# Mutating a minibinder against a DUF1573 protein

The target is a DUF1573 domain-containing protein from Flavobacterium.

Target sequence: MKHKIILGLFVITTMSCNRSKSEYATLKTEKTFDFGTISIHDTVNHVFEVKNTSDKKLEISQIGTSCGCTGAIISDSIVSKNESAKIKVQFIPKKDQVGQINNSIVIEANTNPPFTTIYIKGTVKE

Starting binder sequence: DNSFTVELRWFEDEEGNRIYYAPVRVGGLTLRFFKFTREEALRAGREVMEALAKAPPSERRRLLRELMRKHGVSLLQ

Backbone model:
């Protein structure tokens, strides 16, 4: 009886704790906003929602755009699990931007890979 | 820290587009100016590097903020 109980206790000590934490956060966001066709005199405004889909806090360190004609403002740089930050984007066409537009916004965060690219696309007419 | 480095780097996004950047180190910060072409990325990095090198130390922070705004960069931390 004692030896069987000791063996059973020895088996219990092999129960492992699951390692749940990743070194990196993950995010989910709309990839592209198509603003359709606008005049050179119009302004595009759009809000991207960036959701933290991980257990680790999402830490956004930099937002970059491919052109100064596109500004981006973020609501929060630290995003808790299942919450979202909002990236407000404004595109004001320059006089030489008649035609097709493909502007990138790059989100740098504690993700792997660390750069997430989202887009504003459309056509600018005179 | 008065040193800065301009070198071309790039990554490929999920659509297969190459996004270029030339990192600039300023006072312990690393800034990345993202562009669709190599030439634009190098120009942005050189512009910032040269402007800060010419500016008096007392004006560098203000000038840096203006250049970041021009090139669409926001630091969040």
């Amino acid at each position: 009886m004692k030896h069987k109980i000791i063996l059973g206790l020895f088996v219990i000590t092999t129960m492992s704790c699951n390692r749940s934490k990743s070194e990196y956060a993950t995010l989910k966001t709309e990839k592209t906003f198509d603003f359709g066709t606008i005049s050179i005199h119009d302004t595009v405004n759009h809000v991207f929602e960036v959701k933290n889909t991980s257990d680790k806090k999402l830490e956004i360190s930099q937002i970059g755009t491919s052109c100064g004609c596109t500004g981006a403002i973020i609501s929060d740089s630290i995003v808790s699990k299942n919450e979202s930050a909002k990236i407000k984007v404004q595109f004001i066409p320059k006089k030489d931007q008649v035609g097709q537009i493909n502007n990138s916004i790059v989100i740098e965060a504690n993700t792997n890979p660390p750069f997430t690219t989202i887009y504003i696309k459309g056509t600018v007419k005179e | 820290d008065n040193s800065f480095t301009v070198e071309l780097r790039w990554f490929e996004d999920e659509e297969g587009n190459r996004i270029y950047y030339a990192p600039v180190r300023v006072g312990g910060l690393t800034l990345r100016f993202f562009k669709f072409t190599r030439e634009e990325a190098l120009r942005a990095g050189r512009e910032v590097m040269e402007a800060l090198a010419k500016a008096p130390p007392s004006e560098r922070r203000r000038l840096l903020r203006e250049l970041m705004r021009k090139h669409g960069v926001s630091l969040l931390q």

All structures and outcomes described here come from computational predictions of the binding interface, not from measurement.

1. The first mutant, K35Q/L76M, is predicted to bind worse than the starting design, which remains the parent sequence. Binder K35, in a loop, only grazes target S66. L76 lies in the binder's C-terminal strand, nestles among target I60, S61, Q62, I63, I74 and S77, and shares a backbone hydrogen bond with S61. Flexible methionine may fill this site less well than leucine, but the mutant cannot be placed reliably on the target, and the two mutations cannot be separated.

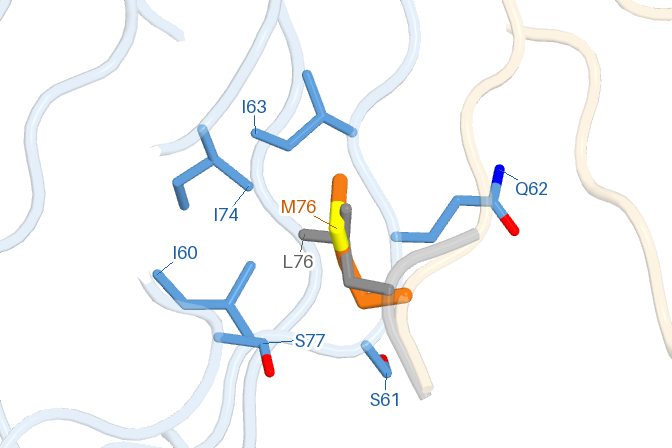
L76M is shown with target I60, S61, Q62, I63, I74 and S77, with the old side chain gray, the new one orange and the target's residues blue. Throughout, dashed lines are the polar contacts of just the one model drawn; some don't hold up in repeat predictions, and the text doesn't count them.

2. E14S is expected to hurt. From a binder loop, E14 forms a salt bridge with target K31, whereas the short, neutral serine hardly reaches that lysine. Binder F34 also loses contact with target G64. The loss of the charge pair is the likeliest cost, and glutamate stays.

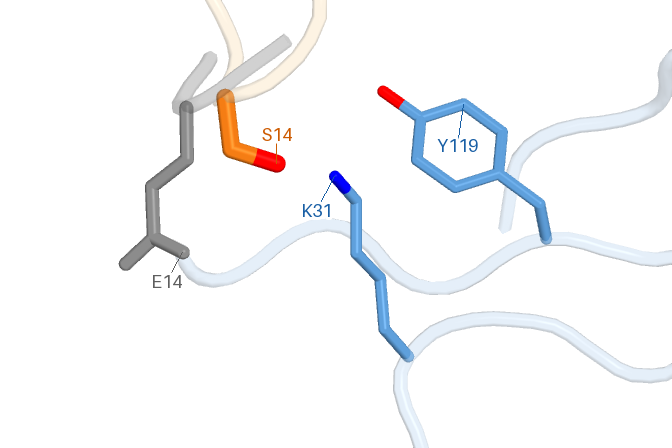
E14S is shown near target K31 and Y119.

3. F11M/R69N/L76I comes out behind in the prediction and is discarded. F11, in the binder's first strand, rests against the hydrophobic target residues V106 and F115, while binder R69, in a helix, just brushes target G68. The mutations remove an aromatic ring and a positive charge, and move the branch point of residue 76 closer to the backbone. With no dependable model of the complex, the responsible change is unknown.

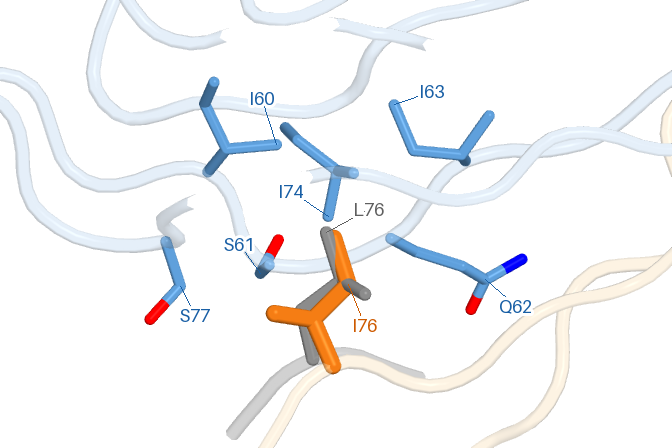
L76I is shown beside target I60, S61, Q62, I63, I74 and S77.

4. Predicted binding is reduced for F11L/F36Y/Q77M. In the parent sequence, F11 covers target V106 and F115, the loop residue F36 lies against target S66 and S104, and the terminal Q77 touches target S61. The mutant shrinks the first, adds a hydroxyl to the second and makes the third nonpolar. Its binding mode is uncertain, so no new contacts can be assigned, and the parent sequence stands.

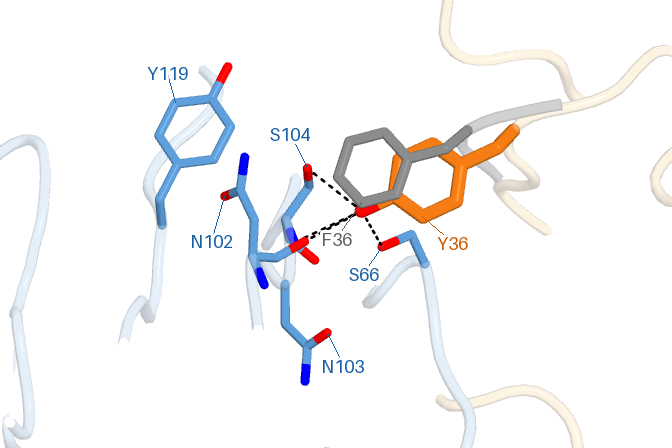
F36Y is shown with target S66, N102, N103, S104 and Y119.

5. With F36Q, the modelled interface improves greatly. Phenylalanine offers the target's S66 and S104 only a nonpolar face. Glutamine keeps contact with S66 and adds a hydrogen bond to the backbone of target N102, which suggests that this polar patch suits a flexible amide better than a ring. Elsewhere, binder K70 gains a backbone hydrogen bond with target G68, although binder F34 leaves target G64. This mutant becomes the parent sequence.

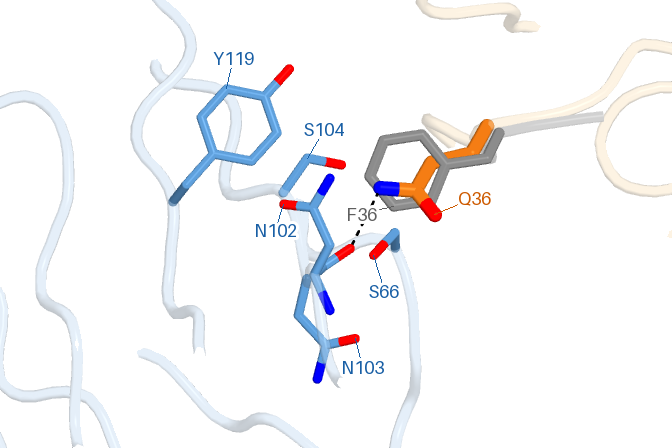
F36Q is shown with target S66, N102, N103, S104 and Y119.

6. F11M/Q77E is predicted to bind much worse and is dropped. Methionine replaces the ring that lies on target V106 and F115, and glutamate adds negative charge at binder position 77, which has no persistent target contact in the current parent sequence. The prediction settles on no trustworthy arrangement. The lost ring is a plausible cause, though an effect of the charge cannot be excluded.

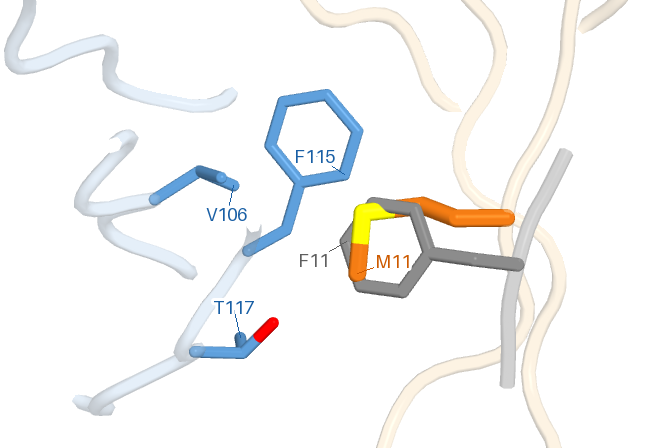
F11M is shown against target V106, F115 and T117.

7. F11V alone comes out far behind in the prediction. Valine still touches target F115 but no longer reaches V106. Binder N17 also loses its hydrogen bond to target Y119, while binder F34 regains target G64. Hydrophobic character alone appears insufficient at position 11, where the broad ring spans both V106 and F115. Phenylalanine is retained.

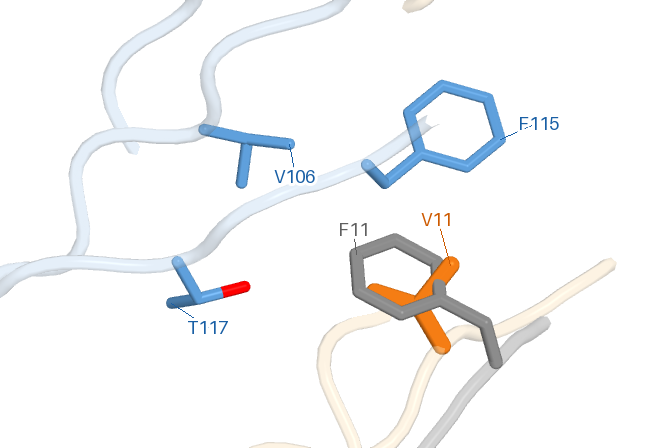
F11V is shown against target V106, F115 and T117.

8. The modelled interface deteriorates sharply with F11A/Y21N/Q77F. Alanine at position 11 keeps only the contact with target F115. Binder Y21, in the second strand, also leans on F115, but asparagine there holds no lasting contact, and the new F77 merely skims target S61. Binder I19 now meets target V106 and binder Q36 hydrogen bonds to target S104, while binder R32 no longer lies against target E108. Stripping aromatic side chains from around F115 probably outweighs the gains, although the individual costs are unresolved. The mutations are not kept.

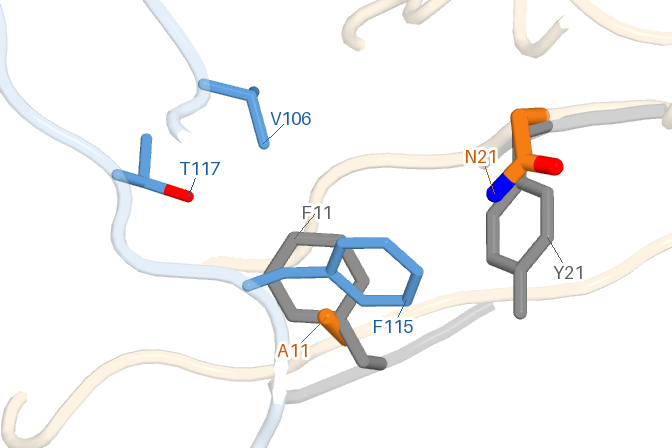
F11A and Y21N are shown with target V106, F115 and T117.

9. E14Y/S74W is expected to help. Tyrosine gives up the salt bridge with target K31, but lies along K31 and Y119 and hydrogen bonds to T32 and the K31 backbone. In the binder's C-terminal strand, S74 pairs with the backbone of target I63 and hydrogen bonds to that of A72. Tryptophan preserves the pairing and spreads over target I63, T65, G71 and A72, trading the A72 bond for hydrogen bonds to T65 and the T70 backbone. Small target residues plausibly leave room for its large indole. Binder E15 and Q36 also gain contact with target Y119 and S104, respectively. Both mutations enter the parent sequence, although this mutant cannot apportion the credit.

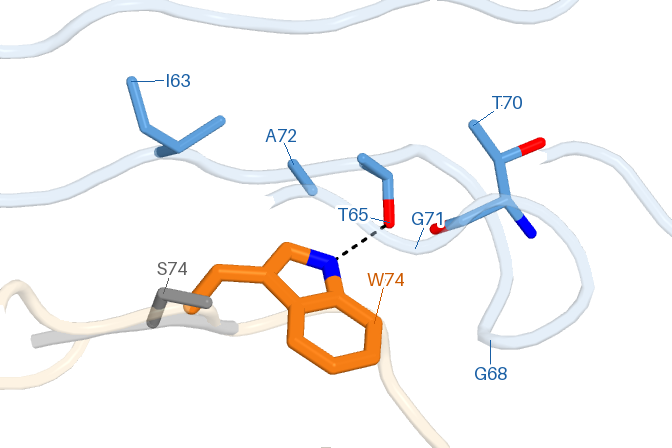
S74W is shown among target I63, T65, G68, T70, G71 and A72.

10. G72N greatly reduces predicted binding. G72, in the loop before the binder's last strand, hydrogen bonds to target T65 through its backbone. Asparagine keeps the backbone pairing, touches T65 and bonds to the backbone of target C67. Binder L76 gains contacts with target S61 and I63, and binder Q36 exchanges its close contact with target S104 for a hydrogen bond. However, binder K35 and K70 lose their hydrogen bonds to the backbones of target S66 and G68. A side chain here seems to disturb the fit against the target's S66–G68 loop, and glycine stays.

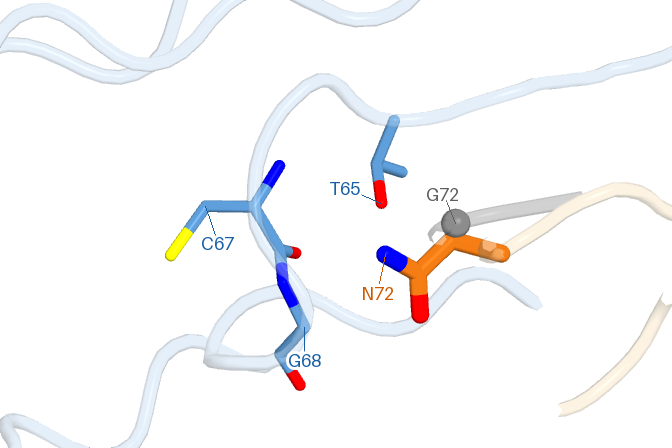
G72N is shown beside target T65, C67 and G68.

11. F11L is predicted to bind far worse. Like valine and alanine, leucine touches target F115 but misses V106. Binder I19 picks up target V106 and T117, yet binder Y14 loses its hydrogen bond to the target K31 backbone, and binder E15 and N17 lose their contact and hydrogen bond, respectively, with target Y119. The ring at position 11 may therefore also help to seat the neighboring loop. The parent sequence keeps F11.

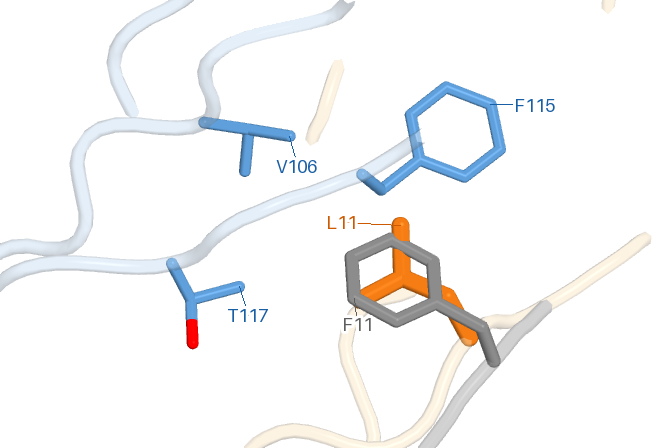
F11L is shown against target V106, F115 and T117.

12. F34L is expected to hurt severely and is set aside. From a binder loop, F34 covers the same target residues as F11, namely V106 and F115. With leucine in its place, the binder has no well-defined position on the target. No new contacts are available to explain the result, but the patch probably needs a broad aromatic surface from this position too.

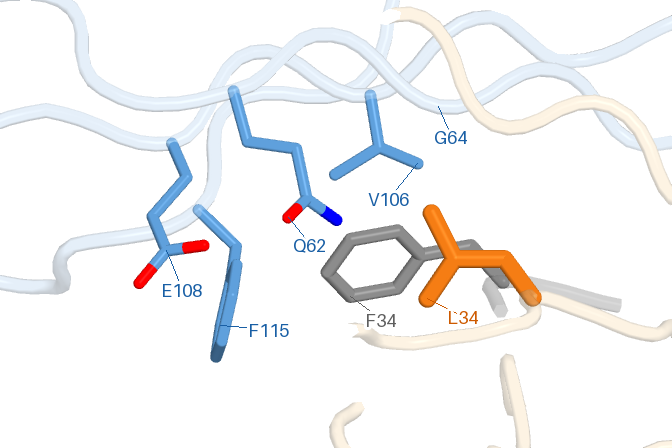
F34L is shown with target Q62, G64, V106, E108 and F115.

13. Q36F/W74S, which restores the starting residues at both positions, falls far behind in the prediction. F36 touches target S66, S104 and Y119 but cannot make glutamine's hydrogen bond to the N102 backbone. S74 keeps the pairing with target I63 and recovers the bond to the A72 backbone, but gives up the indole's broad contact and its bonds to T65 and T70. Binder L76 regains its backbone bond with target S61. The result agrees with the earlier predicted gain from F36Q, without isolating position 74, and the parent sequence is unchanged.

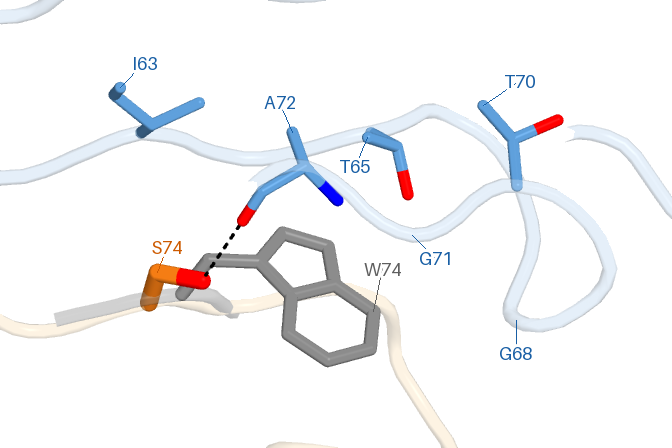
W74S is shown among target I63, T65, G68, T70, G71 and A72.

14. With G72Y, the modelled interface deteriorates greatly. Tyrosine retains the backbone pairing with target T65 and lies over T65, C67 and G68, while binder L76 gains contacts with target S61, I63 and I73. As with asparagine, binder K35 and K70 lose their hydrogen bonds to target S66 and G68, and binder Q36 loses its close contact with target S104. The same losses from such different side chains suggest that the absence of a side chain is what matters. G72 is kept.

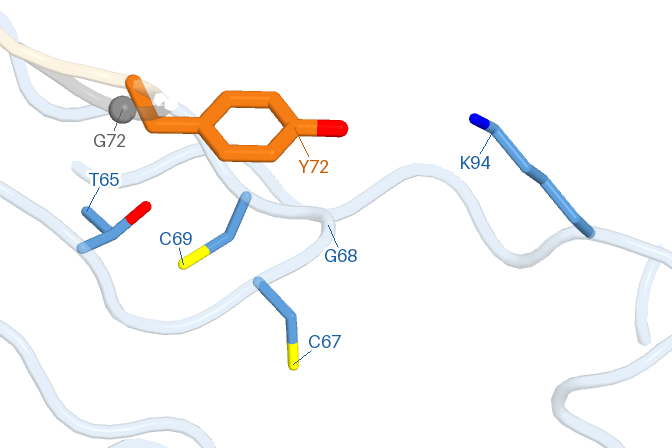
G72Y is shown with target T65, C67, G68, C69 and K94.

15. L67F/G72R/W74V is predicted to bind worse and is not adopted. Binder position 67, in a helix, makes no sustained target contact as either residue. R72 stretches across target T65, G68, T70 and G71 and bonds to the G68 backbone, while V74 keeps only the backbone pairing with target I63. Binder L76 again pairs with target S61, and the familiar losses at binder K35, Q36 and K70 recur. Arginine covers some of the surface that tryptophan vacates, which might explain why the decline is milder than for the other G72 mutants, but no mutation is isolated here.

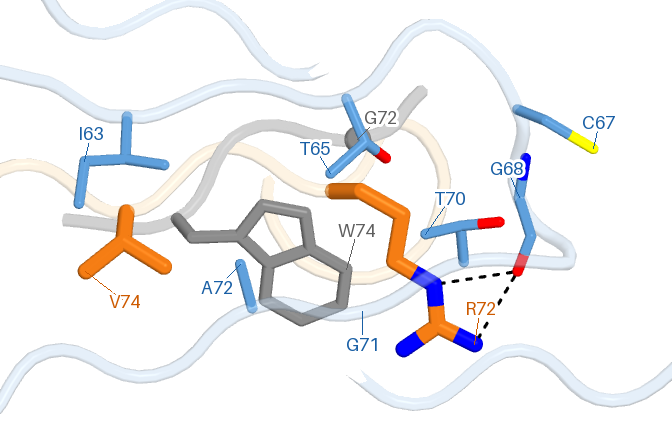
G72R and W74V are shown with target I63, T65, C67, G68, T70, G71 and A72.

16. R9H/Y14E/E15Q comes out ahead in the prediction. Position 9, in the binder's first strand, has no stable target contact before or after. E14 surrenders the tyrosine's contacts but restores the salt bridge with target K31. Q15 gives up a salt bridge with target K121, stays against Y119 and takes over the hydrogen bonding to T32 from Y14. Binder I19 also gains contact with target T117. The loop may benefit from engaging K31 by charge and T32 by hydrogen bonding at once, though the mutations are tested only together. All three pass into the parent sequence.

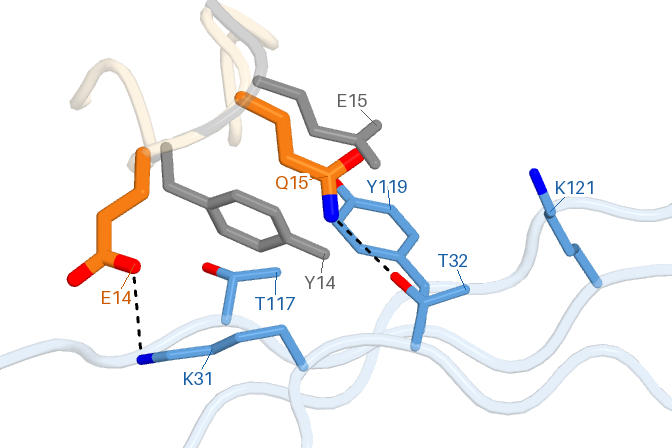
Y14E and E15Q are shown with target K31, T32, T117, Y119 and K121.

17. W74S on its own reduces predicted binding. In this parent sequence, tryptophan covers target T65, G68, T70, G71 and A72 and hydrogen bonds to T65 and the T70 backbone. Serine keeps the pairing with target I63 and offers only a bond to the A72 backbone in exchange, while binder L76 regains its bond with target S61. This isolates a predicted benefit of tryptophan, most likely from its combination of broad surface and hydrogen bonding, and W74 stays.

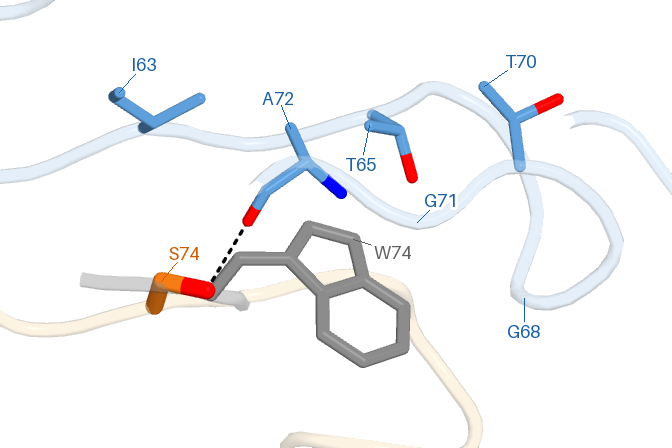
W74S is shown among target I63, T65, G68, T70, G71 and A72.

The best design is mutant 16, which differs from the start by R9H/E15Q/F36Q/S74W. It has a confidently modelled interface and is predicted to bind far better than the starting design.

Final binder sequence: DNSFTVELHWFEDEQGNRIYYAPVRVGGLTLRFFKQTREEALRAGREVMEALAKAPPSERRRLLRELMRKHGVWLLQ

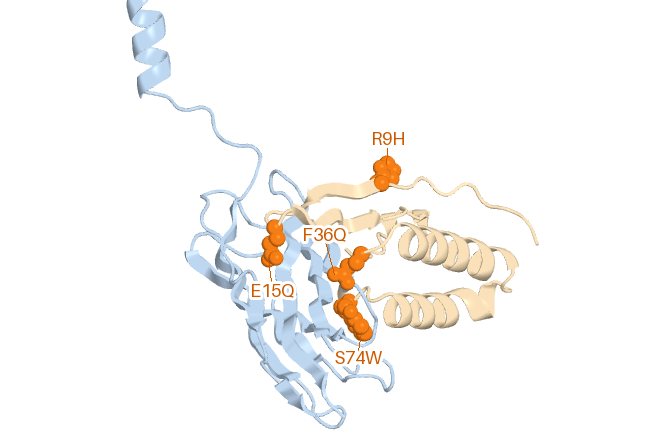
The whole final complex is shown with the target pale blue, the binder pale orange and the side chains that differ from the start as orange spheres.

The predictions favor a binder that covers target V106 and F115 with aromatic rings, using phenylalanine at positions 11 and 34. Binder Y21 also touches F115, and binder R32 forms a salt bridge with target E108, though neither is tested alone. The polar patch at target S66, N102 and S104 prefers glutamine to phenylalanine at binder position 36. The loop facing target K31 and T32 fares best with glutamate at 14 and glutamine at 15, while binder D13 and N17 hydrogen bond to target Y119.

Along target S61–T65, the predictions favor backbone pairing with the binder's C-terminal segment, with glycine at 72 and tryptophan at 74. In the final model, binder L75 and Q77 hold the region first occupied by L76, so the details there are less settled. The changes to avoid are aliphatic replacements at 11 or 34, a side chain at 72, and serine at 14 or 74.